Biochemist: The target is a transcriptional regulator from Tamlana, possibly just one domain of it. What is the site like?

Structural biologist: It is mostly helical, with aromatic and aliphatic side chains bordered by charged ones. Every structure and outcome here comes from a prediction model, with nothing measured in a lab.

Biochemist: The target sequence is MMNDNVCKDKMILVEKFGVFLEKREQLAPVAARIFAYIVLTGKSGTTFDNLVQVLCASKSTISTNLNHLQDLKKIEYFTKTGDRKKYFKVNDNSILQKIDEMIFNWTEEREIHTELMNYKKTINALDTVPHEEKFDLTIHNDFVHFIDNATSAINDLKEKIIKTQSKLK

The starting minibinder is SSEFSERIRSMKSLLEILARASDDDDDSAISRLISSALRFLDRLEARAGDGDEDAEEVLDSFSASINQIFFFIFFLFFFFF

In silico complex, binder last:
């Protein structure tokens, strides 16, 4: 017989992680709980019918939110030998997709701060701006250095993940 | 001003928690990311003075980057472990 305490703990984590994902991934409440449950289930996956049962939501609600998560490429499905059911798991490329989003956002942040620095340099060069009113550009430059270091670190991680995934195929 | 410093301390505390939660694997990329963020926060904290509009502007941009880092590390931890 399955351990009831383990099942209760899993569903408590699904709720807490779901609330976090709702806010941070801007997911509908049911989509966030489905994704949390799939993450916590792991590589063995879960079925549509199991999700309906454990989340106590209508079949149409589960189906709609599963389709949404698939369209976002957060989850994928597979089949098991001798079983025609679809099993849902975290999309194998979802971590690489998240890395690409971070790098894209950091590139845009870098461009904005570079433009801000250039504008502020122009203002600082005006004869009409007293020394005490000049912008301090060092903090913008320090932020750009942070972005460059962060982007370098995450690109290194991306390359390692790509190598690891290609070896597993 | 005191709110500025408190935001920095809050972010440092969260990054230190993430650093302790990181495992022993090839965390050198994760460790470099966290270290770079902590070093930048130290520089912001050293500039915590009244009316430093440039530092406050940058802190707002950094907060967005920190949120991305927190979510990414949290997702990585659950996805791979």
């Amino acid at each position: 017989m399955m351990n009831d305490n383990v099942c209760k703990d899993k569903m408590i984590l699904v709720e807490k992680f779901g609330v976090f994902l709702e806010k941070r991934e801007q997911l509908a409440p049911v989509a966030a709980r489905i994704f949390a449950y799939i993450v916590l289930t792991g590589k063995s996956g879960t079925t549509f019918d199991n999700l309906v049962q454990v989340l106590c939501a209508s079949k149409s609600t589960i189906s709609t939110n599963l389709n949404h998560l698939q369209d976002l490429k957060k989850i994928e499905y597979f089949t098991k030998t001798g079983d025609r059911k679809k099993y849902f798991k975290v999309n194998d490329n979802s971590i690489l997709q998240k890395i690409d989003e971070m790098i894209f956002n950091w590139t845009e942040e870098r461009e904005i701060h570079t433009e801000l620095m250039n504008y502020k340099k122009t203002i600082n060069a005006l004869d009409t701006v007293p020394h005490e009113e000049k912008f301090d550009l060092t903090i913008h430059n320090d932020f750009v250095h942070f972005i460059d270091n962060a982007t370098s670190a995450i690109n290194d991680l991306k390359e390692k993940i790509i190598k690891t995934q290609s070896k597993l195929k | 001003s005191s709110e500025f410093s408190e935001r920095i301390r809050s972010m440092k505390s969260l990054l230190e928690i993430l650093a302790r939660a990181s495992d022993d694997d090839d965390d050198s990329a994760i460790s470099r990311l966290i270290s770079s963020a902590l070093r930048f926060l130290d520089r912001l904290e050293a500039r915590a003075g009244d009316g430093d509009e440039d530092a406050e502007e940058v802190l707002d941009s950094f907060s967005a980057s920190i949120n991305q880092i927190f979510f990414f590390i949290f997702f990585l931890f659950f996805f791979f472990f």

What does the binder mutation S65I do?

Structural biologist: S65, in the binder's third helix, hydrogen-bonds to target W106 and lies against F146. The mutation is expected to enhance affinity, so this becomes the working design. Isoleucine touches both rings and adds target F143 and I147, and filling that hydrophobic patch probably outweighs losing the hydroxyl.

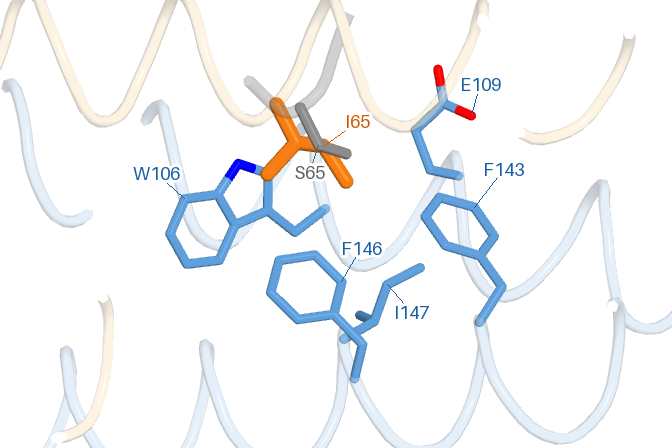
S65I near target W106, F143, F146 and I147, with the old side chain gray, the new one orange and target residues blue. Throughout, dashed lines are the polar contacts of just the one model drawn; the text goes by what most predictions agree on, which may be fewer bonds.

Biochemist: And R32M/S36N/E57Q/Q68R?

Structural biologist: R32 and E57 form salt bridges with target D156 and K120, S36 touches F146, and Q68 hydrogen-bonds to W106. The design ranks worse. Both bridges vanish, and R68 pairs with target E25 but sits near the positive K98. Any of these charge changes could contribute.

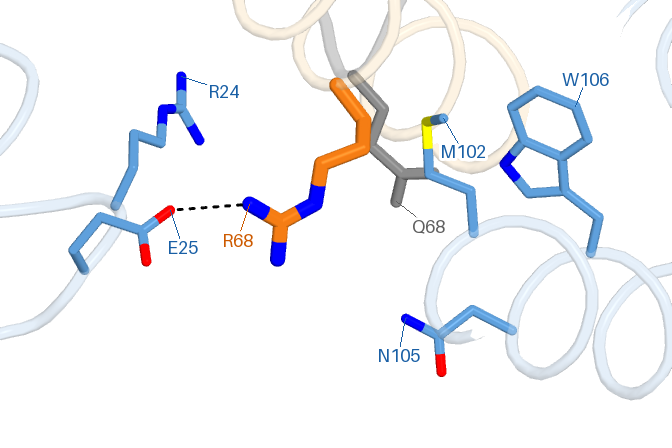
Q68R near target R24, E25, M102 and W106.

Biochemist: What about E57I/V58D?

Structural biologist: E57 pairs with target K120, while V58 nestles against I139 and F143. Predicted affinity is much lower. I57 finds no lasting partner and D58 only grazes target I139. A carboxylate facing that nonpolar patch is a likely cost, though it is not isolated.

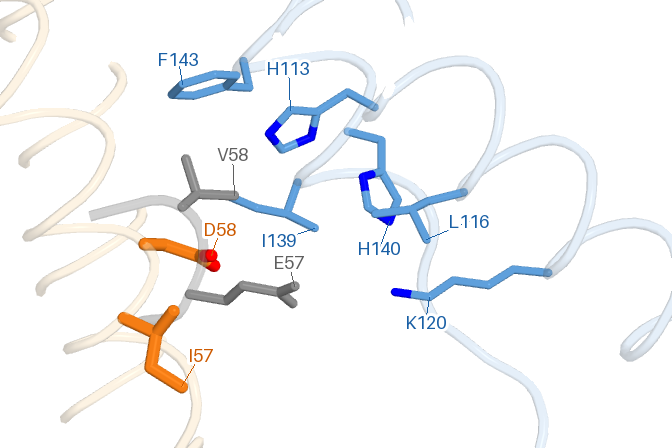
E57I/V58D near target K120, I139 and F143.

Biochemist: How does I69M fare?

Structural biologist: I69 rests against target W106. The swap is predicted to be harmless, without gain, so it is not kept. Methionine meets the same ring, apparently serving equally well.

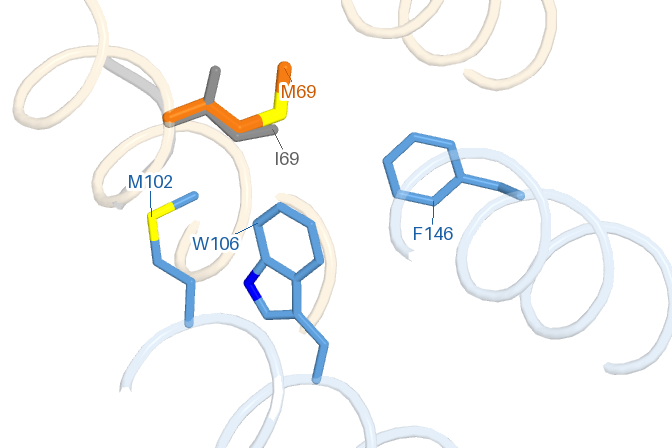
I69M near target M102, W106 and F146.

Biochemist: And D54E/S61R?

Structural biologist: D54 pairs with target K120, and S61 hydrogen-bonds to E109 and H113. Predicted affinity is about the same, and the working design stands. E54 keeps its bridge and reaches target H140, while R61 pairs with E109. The bridge from binder R32 to target D156 disappears, so gains and losses may cancel.

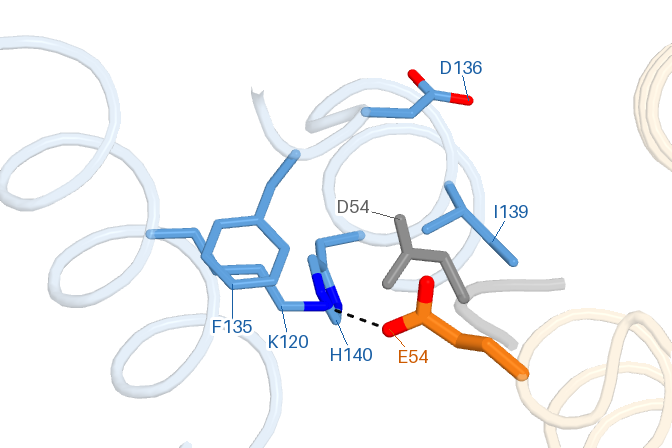
D54E near target K120, I139 and H140.

Biochemist: What happens with A29K/E57I/F71Y/F74L?

Structural biologist: A29 touches target L157, E57 pairs with K120, F71 lies among F17, F20, L21 and K98, and F74 meets F17. Together the mutations are predicted to impair binding. K29 hydrogen-bonds to target S152, but I57 and L74 lose hold and Y71 leaves F17. No single cause can be separated.

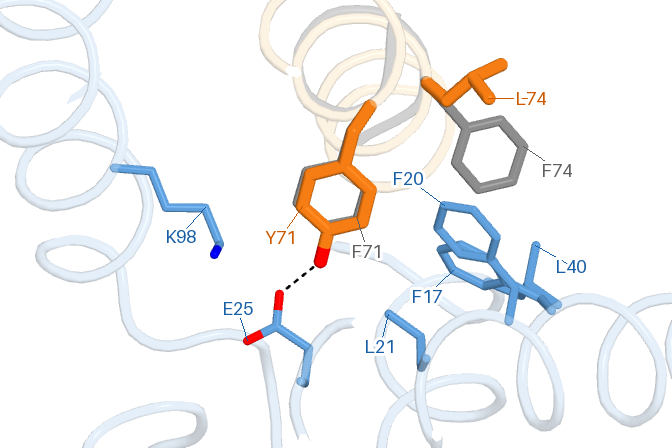
F71Y/F74L near target F17, F20, L21 and K98.

Biochemist: And F74L/F75Y?

Structural biologist: F74 touches target F17, and F75 sits among F35, V39, V90 and I95. The pair ranks about level and is not adopted. L74 again loses contact, while Y75 retains target F35 and I95 and hydrogen-bonds to S94. The ring at 74 seems dispensable.

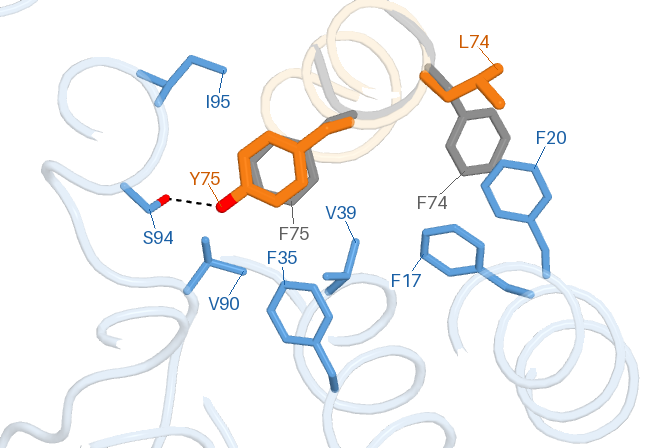
F74L/F75Y near target F17, F35, S94 and I95.

Biochemist: What of L33V/R47Y/D54V/F62Y?

Structural biologist: L33 touches target A150, R47 and D54 pair with D136 and K120, and F62 leans on F143 and F146. This set is expected to reduce affinity sharply. Y47 hydrogen-bonds to target T138 and D142, but both salt bridges go, V33 shifts off A150 and Y62 leaves F143. The new bonds apparently cannot cover the combined losses.

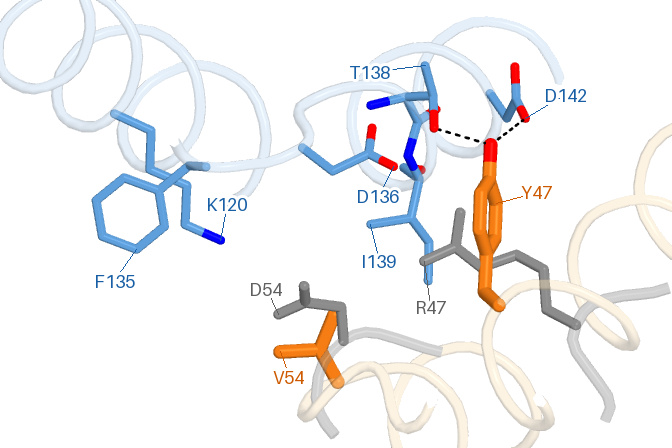
R47Y/D54V near target K120, D136, T138 and D142.

Biochemist: And N67E/F71W?

Structural biologist: N67 only brushes target R24, while F71 contacts F17, F20, L21 and K98. Predicted affinity hardly moves, so neither is kept. E67 gains a bridge to target R24 and W71 keeps the nonpolar neighbors but leaves K98. A new salt bridge need not mean a net gain.

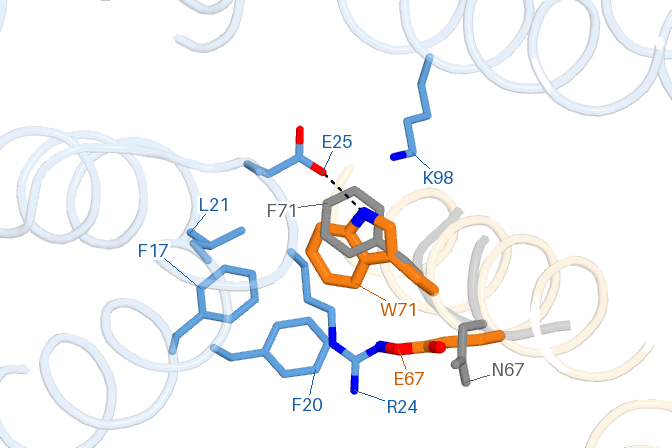
N67E/F71W near target F17, F20, L21 and R24.

Biochemist: How about D26G/N67Y/F74K/F79N?

Structural biologist: D26 is in a binder loop with no stable target contact. N67 skims target R24, F74 touches F17, and F79 meets V90 and I95. The combination is predicted to improve binding and becomes the working design. Y67 lies against target F20, K74 stays by F17, and N79 hydrogen-bonds to the V39 backbone while still touching V90. The added ring contact and backbone bond are plausible contributors, but neither is isolated.

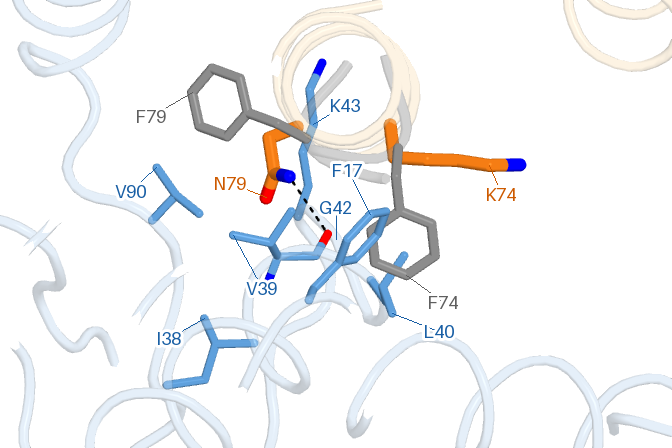
F74K/F79N near target F17, V39 and V90.

Biochemist: What does R43W/N79E do?

Structural biologist: R43 pairs with target D142, and N79 bonds to the V39 backbone. The design ranks far worse. W43 hydrogen-bonds to target D142 without complementing its charge, and E79 is left skimming V39, G42 and K43. Unlike asparagine, charged glutamate cannot donate a side-chain hydrogen bond. Either loss may matter.

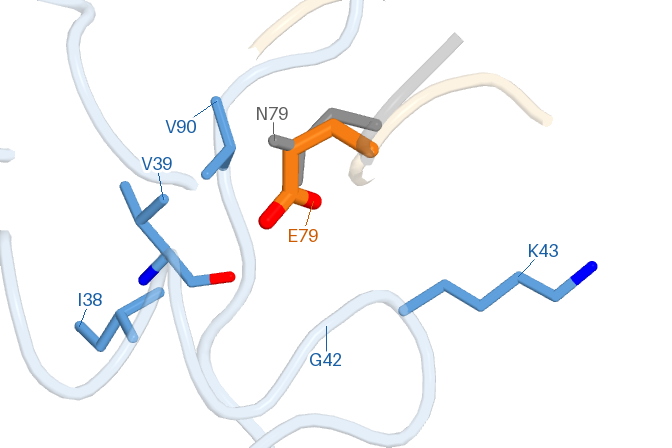
N79E near target V39, G42, K43 and V90.

Biochemist: And E57L/F71A/F78L/F80A?

Structural biologist: E57 pairs with target K120. F71 touches target F17, L21, V39 and K98, F78 touches L40, and F80 meets V90, D92 and I95. The set is predicted to be harmless, though it is not carried forward. Both alanines lose contact, while L57 finds target H113 and L78 finds F20. The contacts do not explain why shedding so much costs so little.

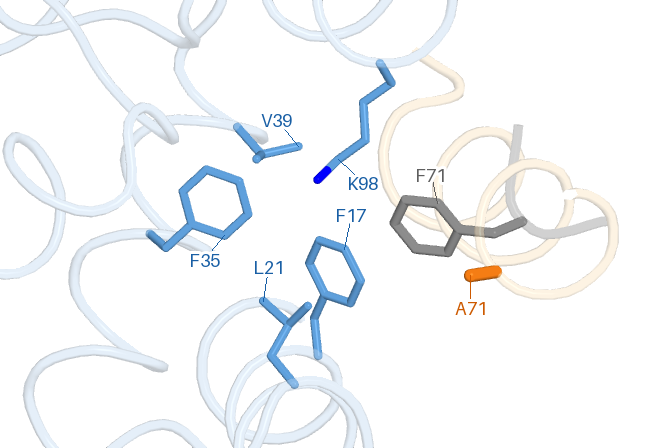
F71A near target F17, L21, V39 and K98.

Biochemist: What about F70L/F75H?

Structural biologist: F70 touches target F17, and F75 lies among V39, V90, S94, I95 and K98. Predicted affinity is lower. L70 loses contact and H75 scarcely reaches target I95. Since tyrosine was tolerated at 75, that pocket may prefer a larger, less polar ring than histidine, although F70L could also be responsible.

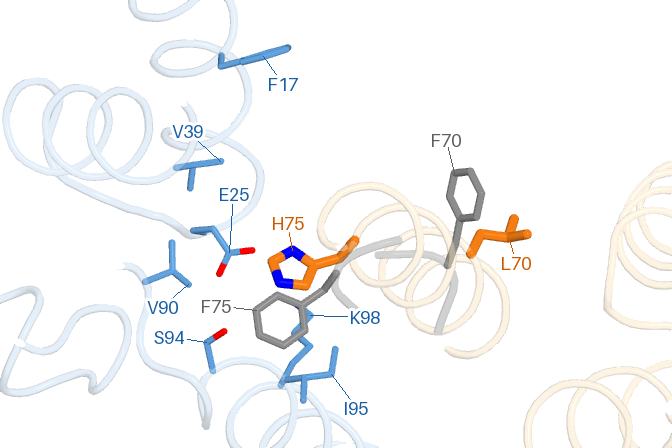
F70L/F75H near target F17, V39, V90 and I95.

Biochemist: And V58I/Q68E?

Structural biologist: V58 contacts target I139 and F143, while Q68 touches F20 and M102 and hydrogen-bonds to W106. The pair is predicted to be helpful and becomes the working design. Both keep those contacts, I58 adds target H140, and E68 forms salt bridges with R24 and K98. Fuller packing and matched charge may both help, consistent with the poorer designs carrying aspartate at 58 or arginine at 68.

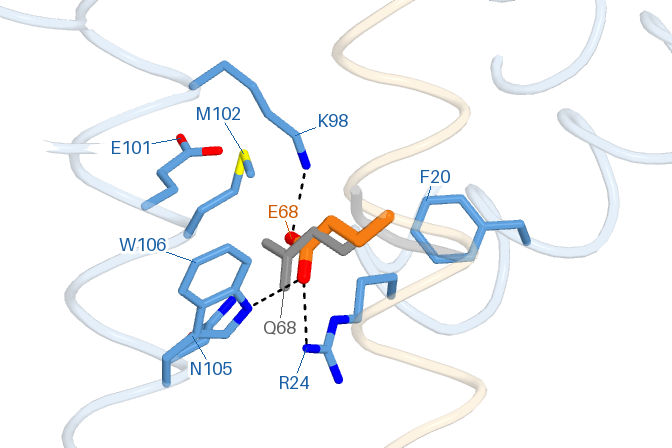
Q68E near target R24, K98, M102 and W106.

Biochemist: What happens with R47M?

Structural biologist: R47, in the binder's second helix, pairs with target D136 and lies along T138 and I139. The mutation is expected to reduce affinity. Methionine preserves the packing but loses the bridge, suggesting the positive charge matters.

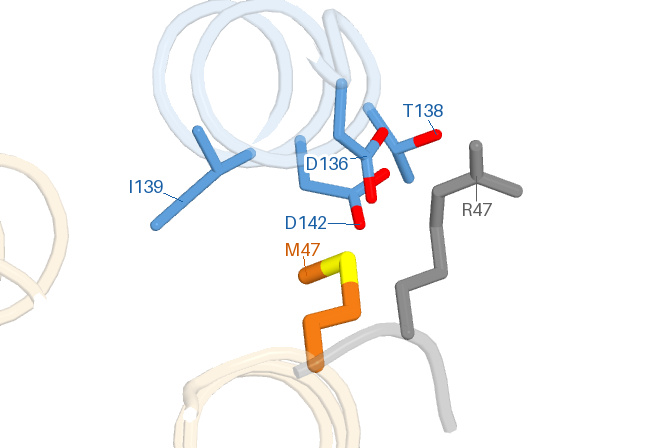
R47M near target D136, T138 and I139.

Biochemist: And A29P/D54E?

Structural biologist: A29 touches target A153, and D54 pairs with K120. This ranks worse. P29 adds target D156 and L157, and E54 keeps its bridge and bonds to H140, though binder I58 loses that histidine. Proline might strain the second helix, but the contacts give no clear answer.

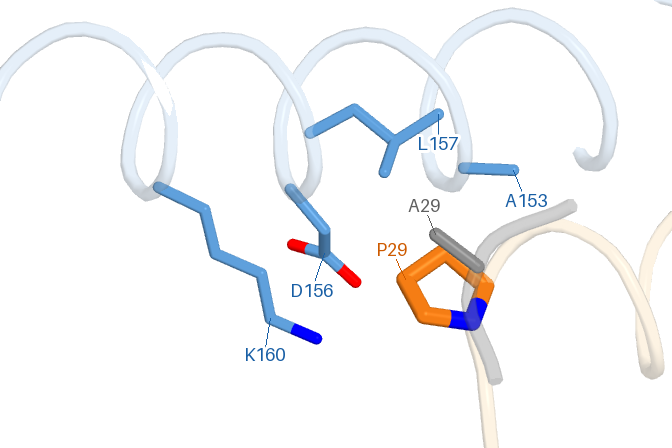
A29P near target A153, D156 and L157.

Biochemist: Which design comes out best overall?

Structural biologist: The one carrying D26G/V58I/S65I/N67Y/Q68E/F74K/F79N. It ranks far better than the start, with a confidently predicted interface. Its sequence is SSEFSERIRSMKSLLEILARASDDDGDSAISRLISSALRFLDRLEARAGDGDEDAEEILDSFSAIIYEIFFFIKFLFFNFF

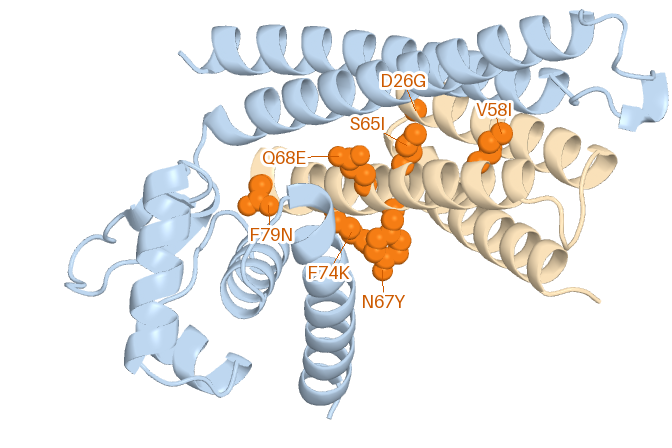
The final complex, with the target pale blue, the binder pale orange and side chains differing from the start as orange spheres.

Biochemist: So what does this target want from a binder?

Structural biologist: The predictions favor a hydrophobic core from binder F40, I58, F62, I65 and I69 against target W106, I139, F143 and F146, with isoleucine at 65 the clearest single gain. Further along, they favor phenylalanine or tyrosine at 75 beside target I95, and Y67 beside F20. Binder positions 71, 74, 78 and 80 seem more forgiving.

Around the core, they favor complementary charges: binder R47 for target D136 and, on evidence from combined mutations, R43 for D142, an acid at 54 for K120, and E68 for R24 and K98. Binder N79 supplies a bond to the target backbone. The predictions argue against removing the charge at 47 and, more tentatively, against acids at 58 or 79, arginine at 68, histidine at 75 and proline at 29.